# Tuning a minibinder against ribosomal protein eS19A

The starting design is a helical, 94-residue minibinder set against small ribosomal subunit protein eS19A from Schizosaccharomyces pombe. Nothing here was measured: structures and binding effects alike are computational predictions.

Target sequence: MAGVSVKDVDAQKFITAYAAFLKRSGKMTTPQWIDIVKTGTHKELAPYDPDWYYVRAAAIARHIYLRKQVGVGRLCKVYGGSVNRGMRPSHHRDGSGSVQRKVVQSLEKIGVLEKSDNGGRRISQQGQRDLDRIAYSLLEEESE

Starting design: PSFTPAQEARLRELSAELQMMQKLETQYGVPLFRLSDRAMNEWIAIYIAAGKLTEELWNADDEEPDPDDEDDEEDEEELAEQLALYERLKAEQQ

A model of the two together, with the target as the first chain:
Amino acid sequence: MAGVSVKDVDAQKFITAYAAFLKRSGKMTTPQWIDIVKTGTHKELAPYDPDWYYVRAAAIARHIYLRKQVGVGRLCKVYGGSVNRGMRPSHHRDGSGSVQRKVVQSLEKIGVLEKSDNGGRRISQQGQRDLDRIAYSLLEEESE
Amino acid sequence: PSFTPAQEARLRELSAELQMMQKLETQYGVPLFRLSDRAMNEWIAIYIAAGKLTEELWNADDEEPDPDDEDDEEDEEELAEQLALYERLKAEQQ
Repeated sequence: MAGVSVKDVDAQKFITAYAAFLKRSGKMTTPQWIDIVKTGTHKELAPYDPDWYYVRAAAIARHIYLRKQVGVGRLCKVYGGSVNRGMRPSHHRDGSGSVQRKVVQSLEKIGVLEKSDNGGRRISQQGQRDLDRIAYSLLEEESE
Repeated sequence: PSFTPAQEARLRELSAELQMMQKLETQYGVPLFRLSDRAMNEWIAIYIAAGKLTEELWNADDEEPDPDDEDDEEDEEELAEQLALYERLKAEQQ
């Protein structure tokens, strides 16, 4: 079955497995401020998943991977929103931007994402191989 | 430093929203990342305002800004779509 795709795997299983892979590989360095946010003064005031950064990264990587398999529709809308020449009025947030931007940059740094010719990010060849490997592994488990 | 009561109340709301968004995003494989990003950015702003996080630490390992990465303001339509999706899926969780 050479046509196995990330789309064919249950989203929860895939995101969980890939997040675990990102954490175990040690390639993805989490920002220092993550520990402050994870362990605030009370557990109820912190994100509930201590590995939420890896989970966010896996979900974003999966989303970007699947966008390249969609011919029209939502991909056009997302593409149009990611490249706007008038959208730089307040990006003086000291160059850090949002949490999402930090996650995307982390994925790019380890080679999973790369800059697209049309702006924004796309899954790299290395990223595609990594995600497909996770998908194949999970589908083998389901065939038992 | 400690959070004011208003900050604590808002952080509790944001924590509940972030937990639900992550649950639904993971469970259904749907794109809620714009909505969760907004919630996390507000969380960070509260930490900075309360003196529990510094701008220097927040920016410590950041790369130079990339104009292609910072275009979020024209995404009000996408944000509205994700909000509607979130509210619908949340209602289904009961």

The binder's helix 1 runs along the target's Glu44–Tyr48 loop. Helix 2 meets target Trp33, Val37 and Trp52 and hydrogen-bonds to the backbone of target Val99 and Gln100. Helix 3 also reaches target Trp33, and an acidic stretch follows through helix 4. Each step edits the incumbent, the best design so far.

## Helix 3, the acidic stretch and their surroundings

Step 1 is E63K/D71E/D72E. Binder Glu63 sits near the like-charged target Glu108, binder Asp71 has no stable partner, and binder Asp72 grazes target Ser98. The predicted effect on binding is a wash. Lys63 forms a salt bridge with target Glu108, and Glu72 with target Arg101. However, Lys63 also approaches target Lys115 and Arg121, perhaps trading one repulsion for another.

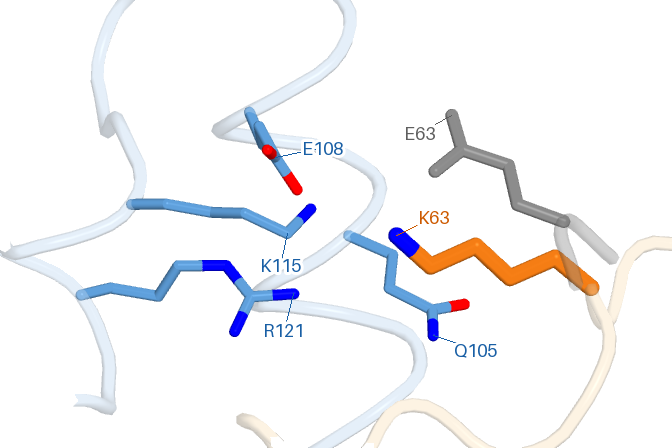
E63K beside target Gln105, Glu108, Lys115 and Arg121, with the old side chain gray, the new one orange and target residues blue. In every panel, a dashed line is a polar contact in that particular model; the text follows the consensus of the predictions, so the two can differ.

Step 2, L57T, replaces a helix 3 leucine resting on target Gln32. Variant and incumbent are predicted to bind about equally. The pose shifts and Thr57 meets target Trp33, suggesting that a smaller side chain can find substitute packing.

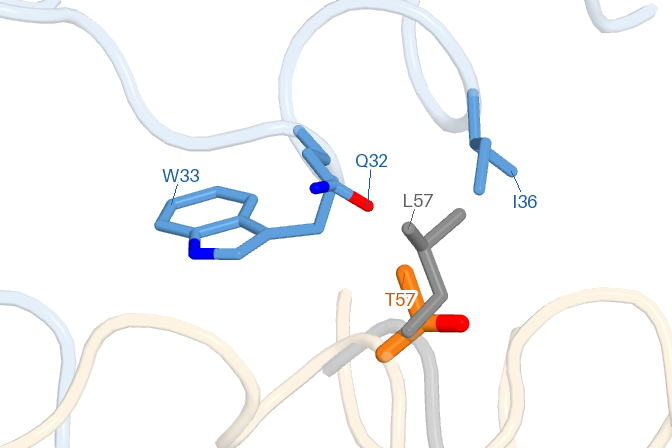
L57T with target Gln32, Trp33 and Ile36.

Step 3 is S15Y/N41D/E70P. Binder Ser15 hydrogen-bonds to the target backbone at Glu44 and Ala46, as binder Asn41 does at Val99, while binder Glu70 skims target Arg88 and His91. The computed outcome is negative for binding. Tyr15 bonds to target Leu45's backbone instead, Asp41 keeps its bond, and Pro70 meets target Tyr79, Gly119 and Gly120. Binder Thr26 loses contact with target Gln12, which may contribute, but no single edit can be blamed.

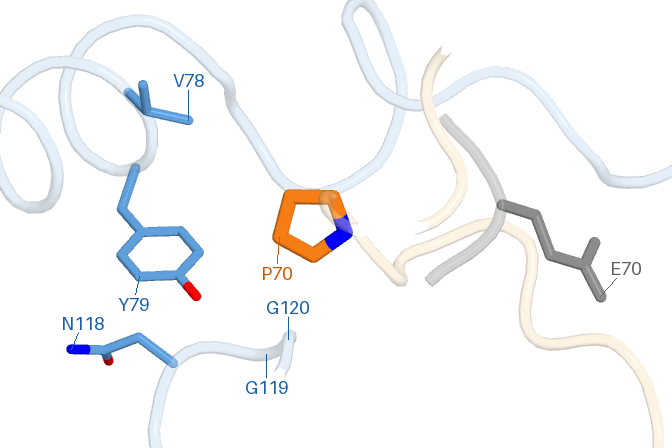
E70P near target Tyr79, Gly119 and Gly120, with the old binder laid onto the new pose.

Step 4, W58L, removes a ring lying against target Trp33, Ser96, Val99 and Lys102. Under this edit, predicted affinity hardly moves. Leu58 retains only target Trp33, but the binder shifts and its Phe3 and Glu8 reach target Leu45, possibly compensating.

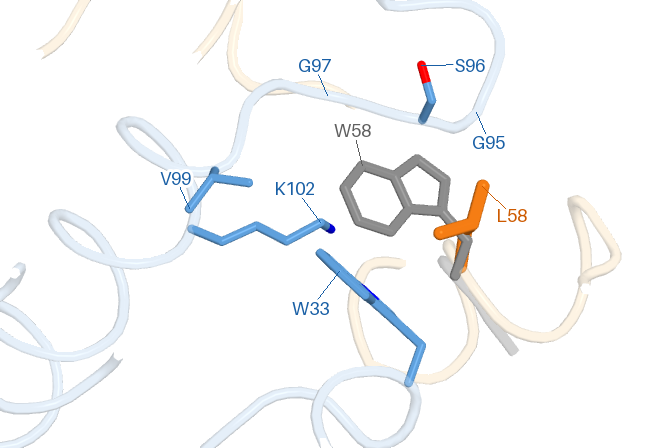
W58L with target Trp33, Ser96, Val99 and Lys102.

Step 5, P67D, changes a helix 4 proline with no lasting target contact. If you make this edit, predicted binding stays about level. Asp67 pairs with target Arg101, while the pose shifts and binder Gly29 loses its hydrogen bond to target Arg62. Salt bridges may add little where water competes for both charges. The starting design remains the incumbent.

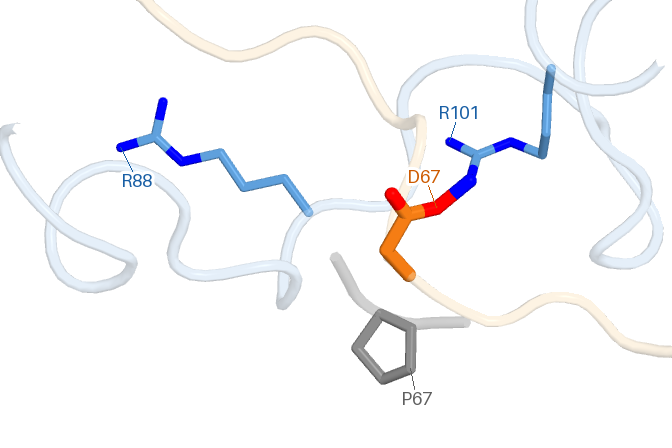
P67D with target Arg88 and Arg101.

## Along helices 1 and 2

Step 6 is Q22I/D68Q/E73I. Binder Gln22 lies against target Trp52 and Val55; binder Asp68 and Glu73 lack regular partners. Compared with the incumbent, the set is predicted to reduce affinity, though with some doubt. In a shifted pose, Gln68 reaches target Gly119 and Ile73 target Arg101, while Ile22 loses target Val55. Branched, nonpolar isoleucine may suit position 22 less than flexible glutamine, but its effect is not isolated.

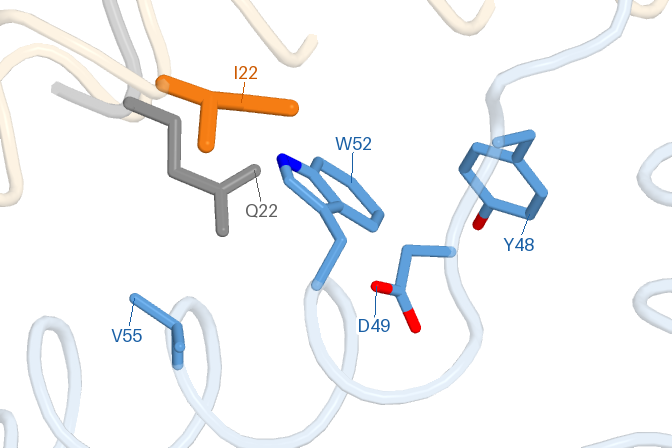
Q22I with target Tyr48, Asp49, Trp52 and Val55.

Step 7, T26V, alters a helix 1 threonine that touches target Gln12 and Ile15 and shares a backbone hydrogen bond with the former. The result is a slight predicted improvement, and the variant becomes the incumbent. Val26 keeps both packing partners, though that bond is absent in this model. Exchanging a hydroxyl for a methyl plausibly suits the nonpolar target Ile15.

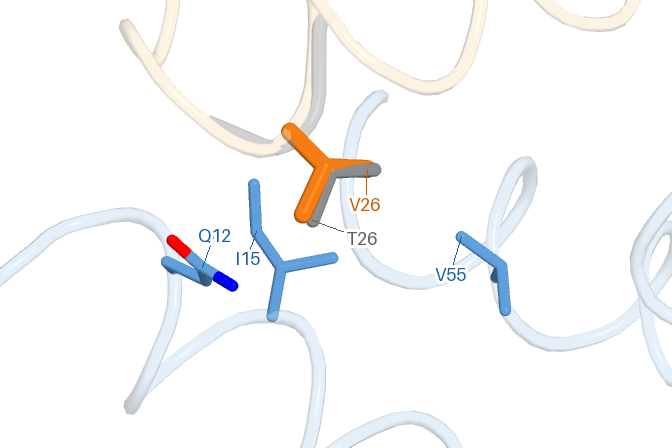
T26V with target Gln12, Ile15 and Val55.

Step 8 is S36I/D37N/E76P. On helix 2, Ser36 hydrogen-bonds to target Arg56, and Asp37 to target Ser98 and the Val99–Gln100 backbone; binder Glu76 has no settled contact. The variant is predicted to bind tighter, so all three edits carry forward. Ile36 leans on target Arg56, Asn37 keeps the backbone bonds, and Pro76 remains unengaged. Isoleucine may suit arginine's hydrocarbon stem, and a neutral amide may be easier to bury than a charge, but the credit cannot be divided.

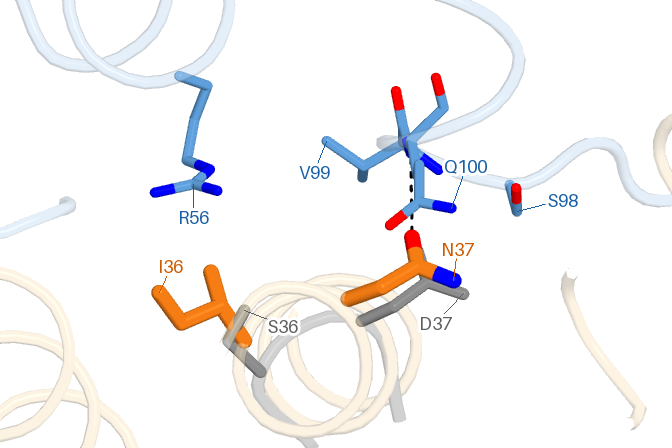
D37N and S36I with target Arg56, Ser98, Val99 and Gln100.

Step 9 is L18M/Y47L/E64Q. Binder Leu18 contacts target Tyr48, binder Tyr47 rests on target Val37, and binder Glu64 brushes target Arg101. Computed against the incumbent, the outcome is essentially flat. Met18 moves to target Pro47, while Leu47 and Gln64 only graze target Val37 and Gln105, respectively. New helix 1 contacts may offset the thinner packing at position 47.

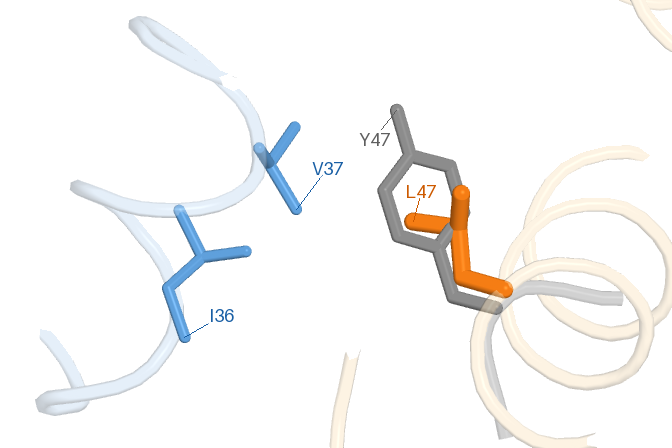
Y47L with target Ile36 and Val37.

## Loops on both sides of the interface

Step 10 is E63K/D66T/D71E. Binder Glu63 still faces target Glu108, binder Asp66 pairs with target Arg121, and binder Asp71 skims target Arg85. Under these edits, modelled affinity is about unchanged. Lys63 gains a salt bridge to target Glu108, Thr66 gives one up, and Glu71 stays peripheral, so the changes may cancel.

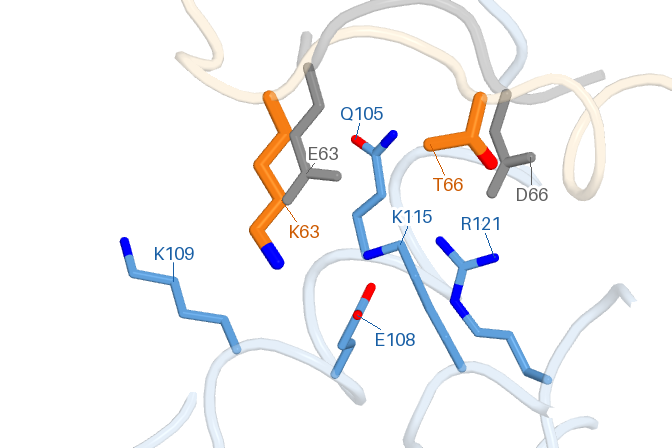
E63K and D66T with target Gln105, Glu108, Lys115 and Arg121.

Step 11 is S15F/K52I/E74H. Binder Ser15 now only brushes the target's Leu45–Tyr48 loop, binder Lys52 hydrogen-bonds to target Thr41, and binder Glu74 has no consistent partner. With these edits, predicted binding goes up, giving a new incumbent. Phe15 spreads across target Leu45, Ala46, Pro47 and Tyr48, whereas Ile52 makes only glancing contact and His74 none that persists. A nonpolar ring covering this largely hydrophobic loop is the likeliest explanation, although S15F is not tested alone.

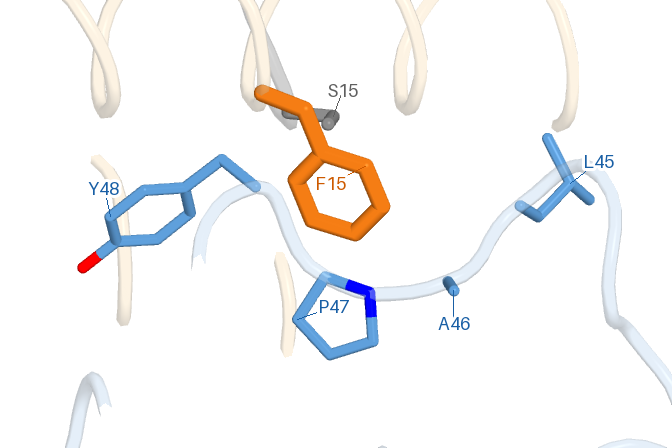
S15F with target Leu45, Ala46, Pro47 and Tyr48.

## The aromatic side chains and helix 4

Step 12 is W43V/D71E/D72E. On helix 2, Trp43 touches target Val37, Pro47 and Trp52. Binder Asp71 meets target Tyr79 and Arg88, while binder Asp72 is unengaged. The combination is predicted to roughly preserve affinity, and is not kept. The pose shifts, Val43 scarcely reaches target Val37, and Glu71 loses the salt bridge to target Arg88. Glu72 bonds with target Arg67 and Tyr79, perhaps making up the difference.

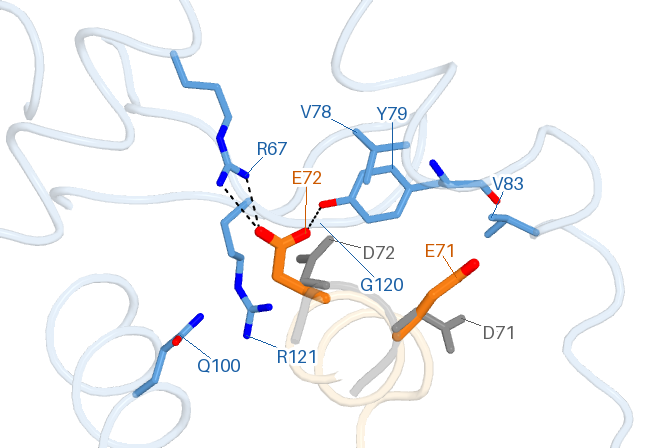
D71E and D72E with target Arg67, Tyr79 and nearby residues.

Step 13 is W58L/P65E/D71M. Binder Trp58 spans target Trp33, Gly97–Val99 and Lys102, binder Pro65 has only faint contacts, and binder Asp71 pairs with target Arg88. The predicted effect is an impairment. In a shifted pose, Leu58 covers less of the target, Glu65 grazes target Arg101, and Met71 trades the salt bridge for target Asn84 and Gly119. The binder also loses its hydrogen bonds to the target's Val99–Gln100 backbone. W58L alone is neutral in step 4, so the cost may come from its companions or the changed background.

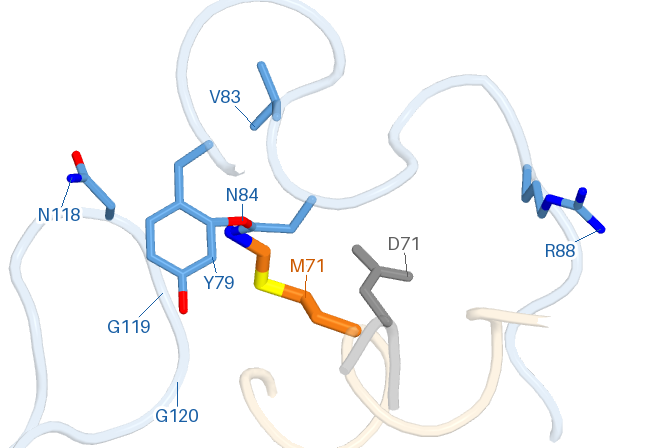
D71M with target Tyr79, Asn84, Arg88 and Gly119.

Step 14 is F15Y/N41G/L57I. Binder Phe15 covers target Leu45–Tyr48, binder Asn41 bonds to target Val99's backbone, and binder Leu57 touches target Gln32, Trp33 and Ile36. The variant is expected to bind more weakly than the incumbent. The pose shifts: Tyr15 loses target Pro47 and Tyr48, Gly41 disengages, and Ile57 loses target Ile36. Any of these could matter, and glycine may also destabilize helix 2.

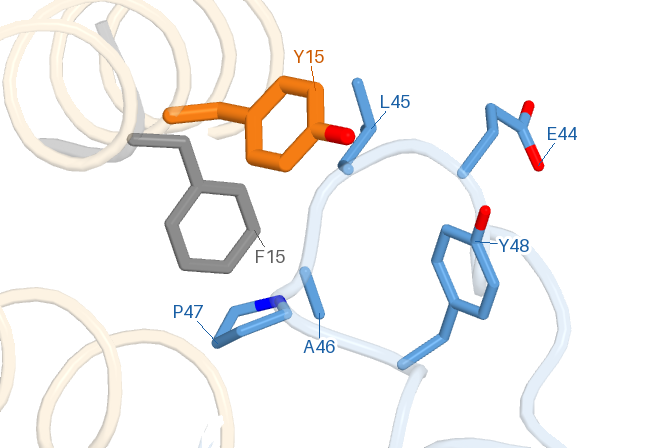
F15Y with target Glu44, Leu45, Ala46, Pro47 and Tyr48.

## The whole interface

The best design carries T26V, S36I/D37N/E76P and S15F/K52I/E74H. It is predicted to bind far better than the start, through a confidently modelled interface.

Final design: PSFTPAQEARLRELFAELQMMQKLEVQYGVPLFRLINRAMNEWIAIYIAAGILTEELWNADDEEPDPDDEDDEHDPEELAEQLALYERLKAEQQ

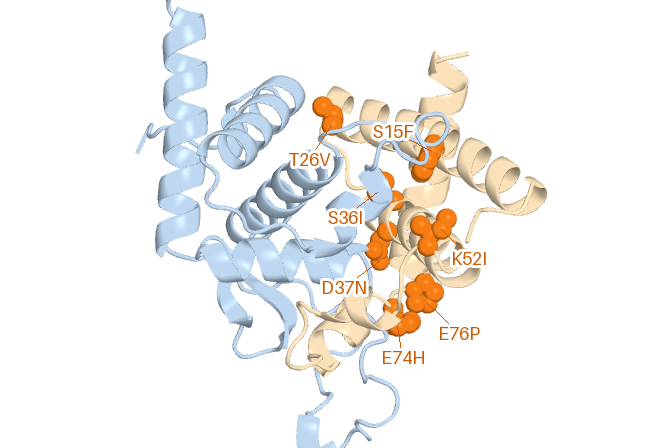
The final complex, with the target pale blue, the binder pale orange and side chains that differ from the start as orange spheres.

On helix 1, the predictions favor phenylalanine at 15 over target Leu45–Tyr48, valine at 26 beside target Ile15, and probably glutamine at 22, which ends up hydrogen-bonded to target Tyr48 and Asp49. On helix 2, they favor a nonpolar residue at 36 against target Arg56 and neutral amides at 37 and 41 for the target's Val99–Gln100 backbone. Of these preferences, only valine at 26 rests on an isolated edit. Binder Met40, Trp43, Leu57 and Trp58 supply further hydrophobic packing, though the last three tolerate smaller residues in some settings.

The predictions disfavor the combinations that put tyrosine at 15 while replacing binder Asn41, or that break the bonds to the target's Val99–Gln100 backbone. Extra salt bridges from the acidic stretch bring no clear predicted gain. Overall, the models favor close nonpolar packing around preserved hydrogen bonds to the target's backbone.